# Shaping a minibinder for peptide deformylase

The target, peptide deformylase from Pseudomonadota: MALLNILCYPDPRLHTVAQPVAEVDARIRQLIRDMAETMYAAPGIGLAATQVNVHQRVMVIDVSDTRDQLQAFINPELTETSAQTKPGEEGCLSVPGIYDTVERSERIRLRALNEEGKAVEIDANGLLAVCIQHEVDHLNGKVFVDYLSALKRMRIKTKMKKRAHAR

The starting 68-residue minibinder: YLLEFLRRGDQVDAEEGAKSFARFLVREGKLSEETIEKARRLYEQQGIPSEKAEEAIRYLERVLRERQ

Predicted complex (target, then binder):
Amino acid sequence: MALLNILCYPDPRLHTVAQPVAEVDARIRQLIRDMAETMYAAPGIGLAATQVNVHQRVMVIDVSDTRDQLQAFINPELTETSAQTKPGEEGCLSVPGIYDTVERSERIRLRALNEEGKAVEIDANGLLAVCIQHEVDHLNGKVFVDYLSALKRMRIKTKMKKRAHAR
Amino acid sequence: YLLEFLRRGDQVDAEEGAKSFARFLVREGKLSEETIEKARRLYEQQGIPSEKAEEAIRYLERVLRERQ
Repeated sequence: MALLNILCYPDPRLHTVAQPVAEVDARIRQLIRDMAETMYAAPGIGLAATQVNVHQRVMVIDVSDTRDQLQAFINPELTETSAQTKPGEEGCLSVPGIYDTVERSERIRLRALNEEGKAVEIDANGLLAVCIQHEVDHLNGKVFVDYLSALKRMRIKTKMKKRAHAR
Repeated sequence: YLLEFLRRGDQVDAEEGAKSFARFLVREGKLSEETIEKARRLYEQQGIPSEKAEEAIRYLERVLRERQ
């Protein structure tokens, strides 16, 4: 089990579309454990494998108040997304120090495999729905700042360059 | 996904993160000086203010000592 390095925007590897997992085996379960350790340490409530330079469709989420109810989703697919959206402020472990408003569907249905390779289906709203959409975007090579204006994205890139130089 | 903090406008609550991280590592049998040092590097990457990062590290170190 290990803490993984988190890629930082505008690293081009964040725009890589993740490939499906063929089998949920011991290697995938180890990745899930490493991603969970990384998420909790950062800290975050969600992490996608793309963010740790693993281009497989794996994500971990824990939106619980107790921060001890990890969920892992493999090959996640949004089978329904409500037409009704709600603005919400989002942040990302790959865009440290940046928060801004993104519109997300209020309700979603997710189909995926769990860490045992068994099919699960979830109807979500609230924070869980936002988090799932955020992490699924990562697996599709998108980050939340992609929804912002070009002016905001340029400002964010400048800010990220300053962080990198300051170390 | 990073949850925004409502109090004091903090972007990340290092203390709450350290608690959840410690609970996870204890459950997995992985809390060690090595994992704590890796967490320190991760806090630096995330831009957590050094005062808060040191508080979080001291918390993790205390949990490690008590676990022995």

The binder's N-terminal loop enters a target pocket lined by Ile45, Leu127, Val130 and His134. Its first two helices lie against a neighbouring target surface that includes Glu37, Tyr40 and Ala41.

All structures here are computed, and the effects of mutations are inferred from those models rather than measured. Each variant is built on, and compared with, the best design so far, called the reference.

## The pocket and the flanking helices

The first variant combines Y1F and L42E. Binder Tyr1 fills the pocket, hydrogen bonding through its backbone to target Ile45, Gly46 and Glu135, while Leu42 rests on target Ile6, Ala41 and Ala42. Predicted affinity falls sharply, and no reliable pose emerges. Either the missing hydroxyl or a charge on a nonpolar patch could be responsible.

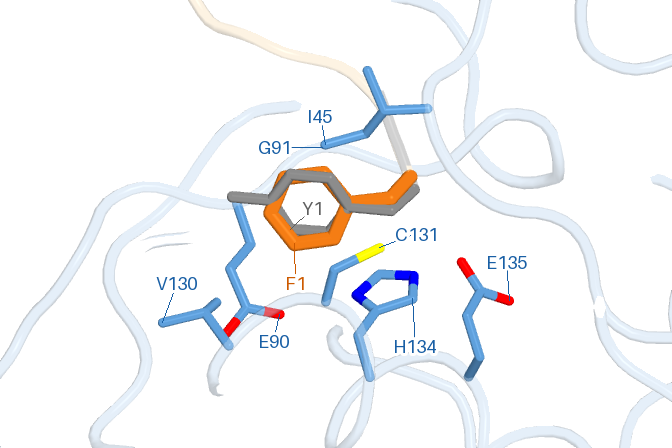
Y1F with target Ile45, Val130, His134 and Glu135; in close-ups, old side chains are gray, new ones orange and target residues blue. The close-ups each come from a single predicted structure, whose polar contacts are dashed; only those that persist from model to model count as bonds in the text.

Next come D13E and L25F. Binder Asp13 grazes target Pro43, and Leu25 leans on target Glu37. With both present, predicted binding is diminished. The placement becomes uncertain, leaving no contacts to explain why.

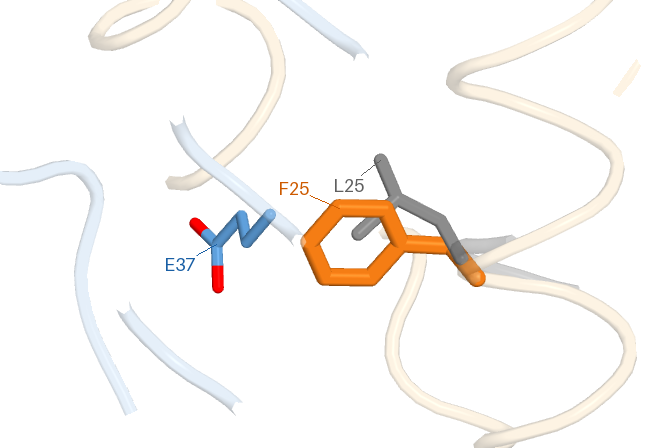
L25F with target Glu37.

A39L and E44D alter helix 2 residues that only brush target Leu3 and Arg167, respectively. The computed verdict is neutral. Leu39 meets target Leu3 and Ala41, and Asp44 meets Arg167, but helix 1 sheds contacts, perhaps cancelling the gain.

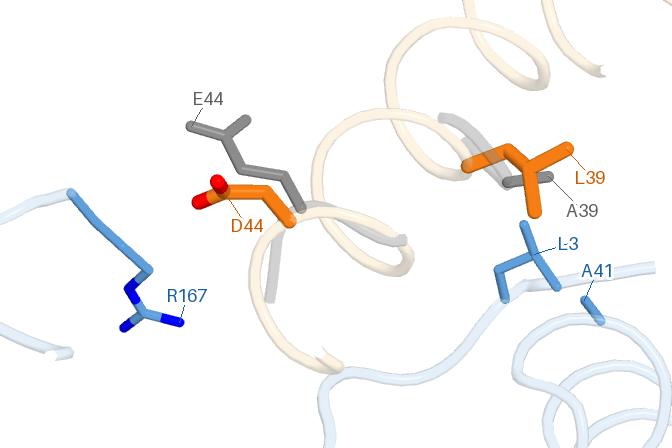
E44D and A39L with target Leu3, Ala41 and Arg167.

Q11W and Q46Y introduce two aromatics. Binder Gln11 has no lasting partner, whereas Gln46 hydrogen bonds to the backbone of target Leu93. This variant is predicted to be far looser than the reference. Without a dependable pose, crowding by the rings is only a guess.

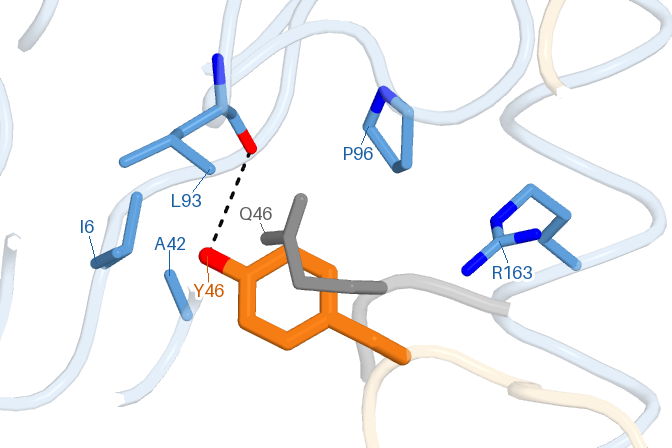
Q46Y with target Ile6, Leu93 and Arg163.

## The pocket rim and the helix faces

L2W and L42F enlarge two leucines. Binder Leu2 lies along target Gly91, Cys92, Leu93 and Tyr99, and Leu42 covers the patch around target Ala41. Predicted affinity rises greatly, making this the reference. Trp2 also reaches target Pro96 and hydrogen bonds to the Cys92 backbone, while Phe42 contacts target Leu3, Thr38 and Ala41. The rings probably cover these surfaces more fully, though their contributions cannot be separated.

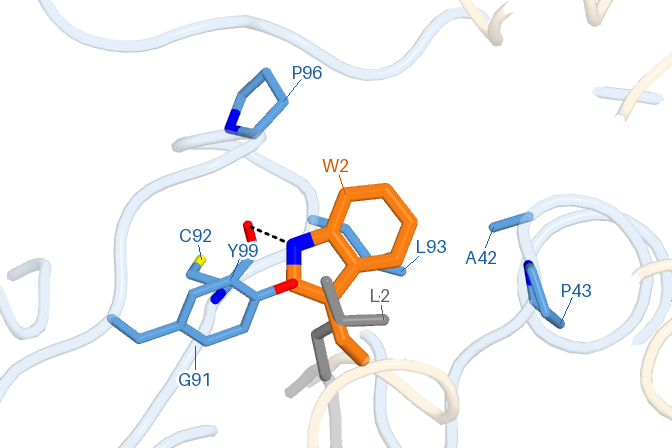
L2W with target Cys92, Leu93, Pro96 and Tyr99.

Q46N and I48K follow. Binder Gln46 now hydrogen bonds to target Asn5 and rests on Ile6, while Ile48 skims target Ala42. In their presence, modelled binding weakens. Asn46 and Lys48 bond to the backbones of target Ile6 and Ala42, respectively, but the shorter amide loses its packing, which may matter more.

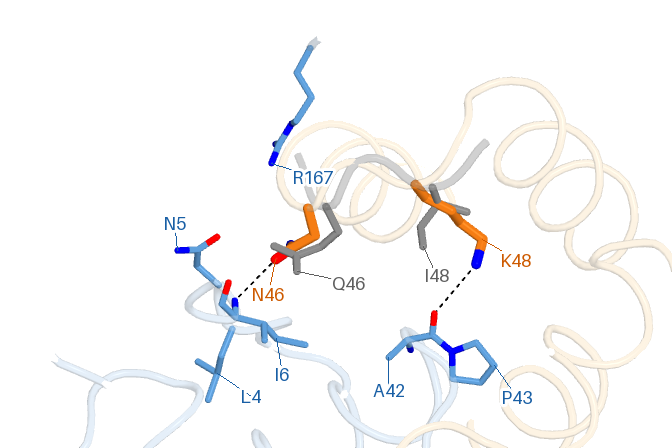
Q46N and I48K with target Asn5, Ile6 and Ala42.

Another variant carries F5R, F24Y, Y43F and G47W. Binder Phe5 touches target Glu89 and Tyr99, and Phe24 spans target Met1, Ala36, Glu37 and Tyr40. Tyr43 bonds to the target's Ala41 backbone, and Gly47 grazes target Arg163. The set is predicted to be detrimental. Arg5 pairs with target Asp65, Tyr24 bonds to Glu37, and Trp47 gains packing. Losing the Tyr43 bond and the contacts of Phe5 may outweigh these additions.

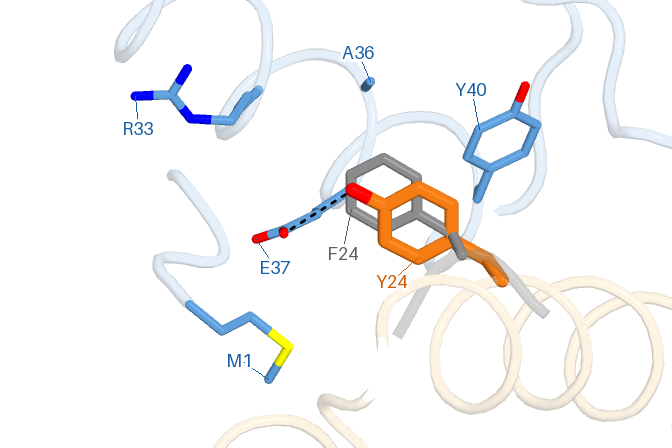
F24Y with target Met1, Ala36, Glu37 and Tyr40.

F5M, L25F, E28D and K38Y arrive together. Binder Phe5, Leu25 and Glu28 contact target Tyr99, Glu37 and Met1, respectively, and Lys38 brushes target Leu3. The model puts this variant far below the reference and finds no convincing pose. L25F has now featured in two setbacks, so it is suspect, though never tested alone.

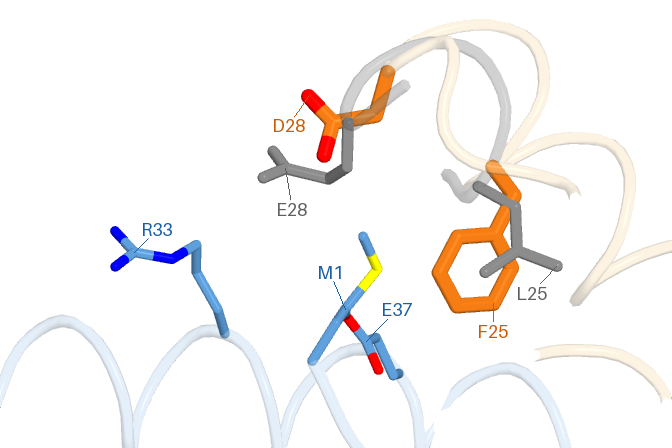
L25F and E28D with target Met1, Arg33 and Glu37.

## Around the target's Arg67

L3D and F5S make the N-terminal loop more polar. Binder Leu3 lies against target Pro43, Gly44, Ile45 and Arg67, and Phe5 against target Glu89 and Tyr99. Predicted affinity rises, and both mutations join the reference. Asp3 keeps the backbone bond to target Pro43 and forms a salt bridge with Arg67, to which Ser5 also hydrogen bonds. That arginine seems to prefer polar partners here.

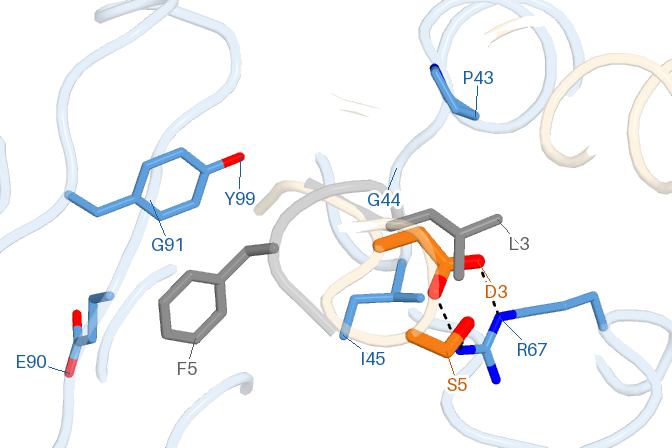
L3D and F5S with target Pro43, Ile45, Arg67 and Tyr99.

E4N, S20I, F21Y and Q45R come next. Binder Glu4 has no stable contact, Ser20 touches target Arg67, Phe21 sits on target Leu3, Glu37, Tyr40 and Ala41, and the Gln45 backbone bonds to target Arg167. With these present, modelled binding is enhanced, and all four are kept. Ile20 reaches target Tyr40, Tyr21 adds a hydrogen bond to Glu37, and Arg45 bonds to target Asn5 and the Leu3 backbone. Asn4 contributes little contact. The gain plausibly comes from adding interactions while preserving existing packing.

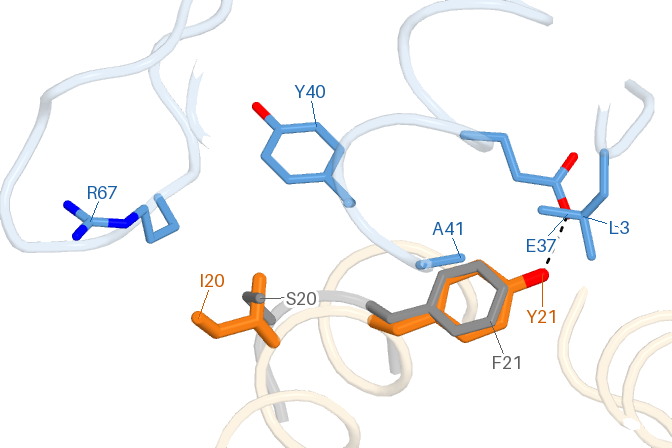
F21Y and S20I with target Glu37, Tyr40, Ala41 and Arg67.

## The aromatics of helix 1 and the pocket

F24Y returns, paired with E28K. Binder Phe24 and Glu28 both touch target Met1, and the ring also covers Ala36, Glu37 and Tyr40. The predicted effect is negligible, so the reference stands. Tyr24 retains only Glu37 and Tyr40, and Lys28 has no steady partner, suggesting that these Met1 contacts are dispensable.

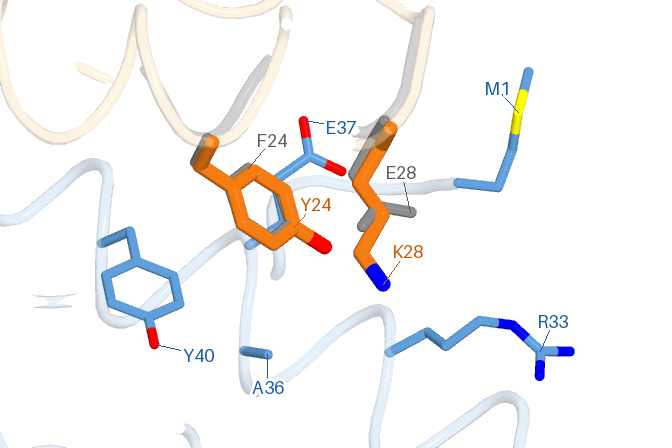
F24Y and E28K with target Met1, Glu37 and Tyr40.

Y21W and F24N change both rings that lie on target Glu37 and Tyr40. Binding is expected to be much looser than for the reference. Trp21 loses Tyr40 and the hydrogen bond to Glu37, while Asn24 hardly reaches Tyr40. Binder Trp2 and Asp3 lose bonds too, so this patch may help seat the N-terminal loop.

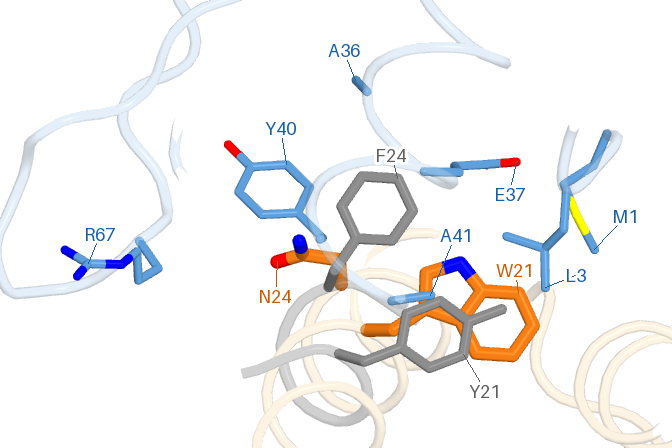
Y21W and F24N with target Leu3, Glu37, Tyr40 and Ala41.

Y1D and F24E put acids in place of the binder's pocket tyrosine and its ring beside target Glu37. Predicted affinity drops steeply. The pose shifts, Asp1 makes no lasting contact, and Glu24 only grazes target Tyr40. Carboxylates probably suit neither site, since both offer nonpolar surface next to target glutamates.

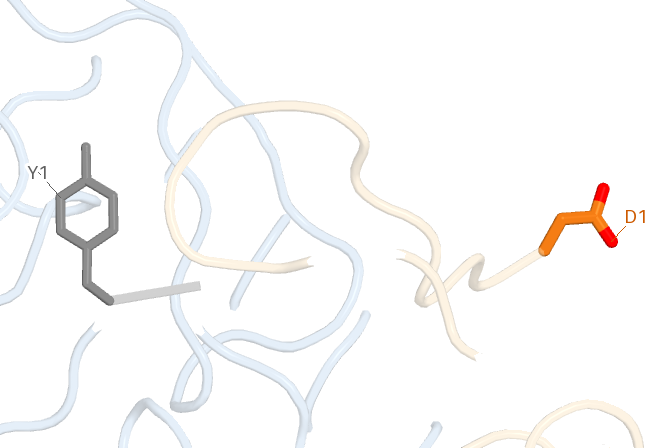
Y1D, with the old binder laid onto the new pose and no target residue near enough to draw.

Y1H and Y21A shrink the tyrosine in the pocket and the one bonded to target Glu37. Together, they greatly diminish modelled binding. His1 still meets target Ile45, His134 and Glu135 but loses Leu127, Val130 and Cys131, and Ala21 keeps only target Ala41. Lost packing at either site could explain the decline.

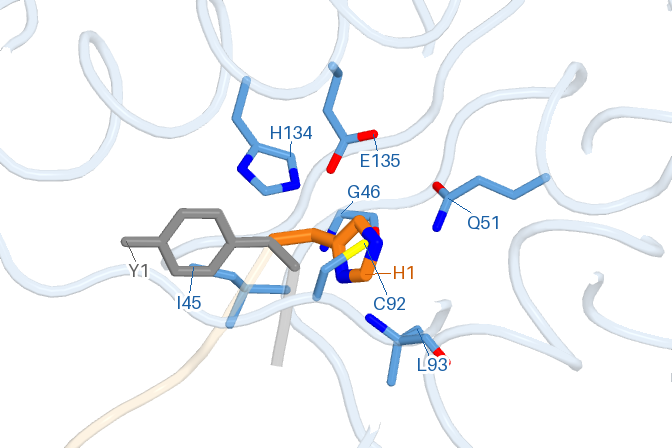
Y1H with target Ile45, Gly46, His134 and Glu135.

## The polar edges

D3S and Q46K replace the binder aspartate paired with target Arg67 and the glutamine that now packs against target Ile6 and bonds to its backbone. The computed verdict is unfavorable. Ser3 offers Arg67 only a hydrogen bond and loses the backbone link to target Pro43, while Lys46 leaves Ile6. Either loss could be costly.

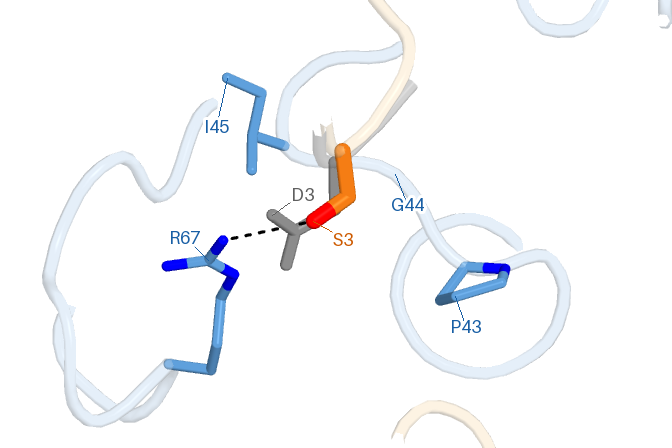
D3S with target Pro43, Gly44, Ile45 and Arg67.

S5D, R7N, R27V and E44I are combined. Binder Ser5 and Arg27 hydrogen bond to target Arg67, Arg7 forms a salt bridge with target Glu89, and Glu44 skims target Arg167. The variant is predicted to be looser than the reference. Asp5 pairs with Arg67 and Asn7 bonds to target Tyr99, but Val27 and Ile44 find no steady partners. One new salt bridge apparently cannot offset losing two, from binder Arg7 to Glu89 and from binder Asp10 to target Lys159.

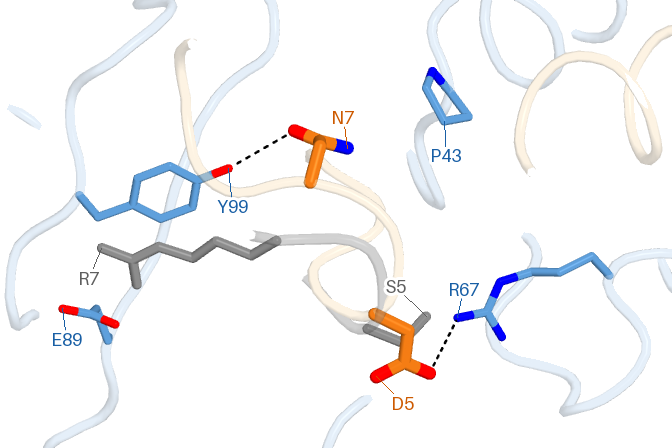
R7N and S5D with target Arg67, Glu89 and Tyr99.

A39K and Q46H alter the binder alanine near target Leu3 and the glutamine on target Ile6. Predicted affinity falls sharply. Lys39 reaches target Leu3 and Ala41, and His46 keeps the hydrogen bond to Ile6 but packs on target Asn5 instead. Binder Trp2, Asp10 and Tyr21 each lose a contact, hinting at poorer seating, though the contacts do not fully explain so large a drop.

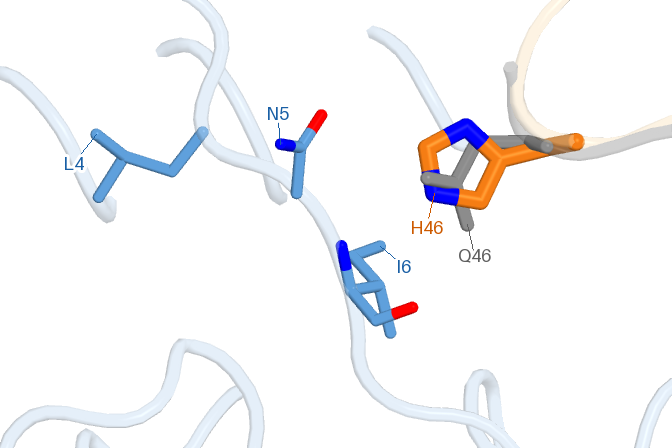
Q46H with target Leu4, Asn5 and Ile6.

## What the target wants

The best design carries L2W, L3D, E4N, F5S, S20I, F21Y, L42F and Q45R. It has a confidently modelled interface and is predicted to bind far better than the start.

Its sequence: YWDNSLRRGDQVDAEEGAKIYARFLVREGKLSEETIEKARRFYERQGIPSEKAEEAIRYLERVLRERQ

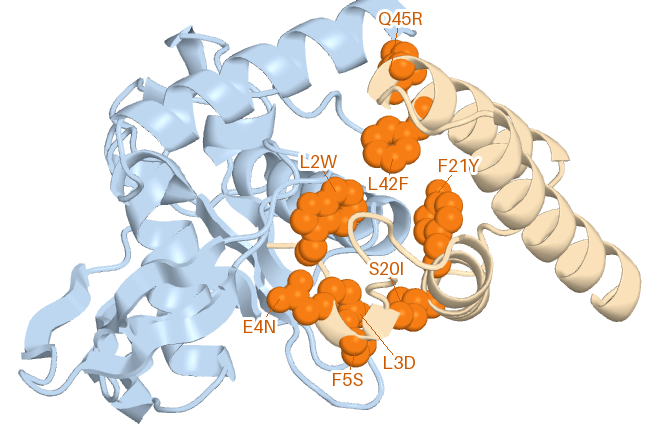
The final complex, with the target pale blue, the binder pale orange and side chains that differ from the start as orange spheres.

The predictions favor an N-terminal loop with Tyr1 in the pocket and Trp2 along the rim, both anchored by backbone hydrogen bonds. Around them, they favor polar partners: binder Asp3 and Ser5 for target Arg67, and binder Arg7 for target Glu89.

On helix 1, the preferred face has nonpolar Ile20, Tyr21 bonded to target Glu37, and phenylalanine or tyrosine at position 24. On helix 2, it has Phe42 over target Ala41, with Arg45 and Gln46 hydrogen bonding to the target's N-terminal stretch.

The predictions discourage replacing binder Tyr1 or Gln46, placing acids at positions 24 or 42, removing the ring at 21 or 24, and putting phenylalanine at 25. Because every variant combines mutations, these preferences are inferences from groups of changes.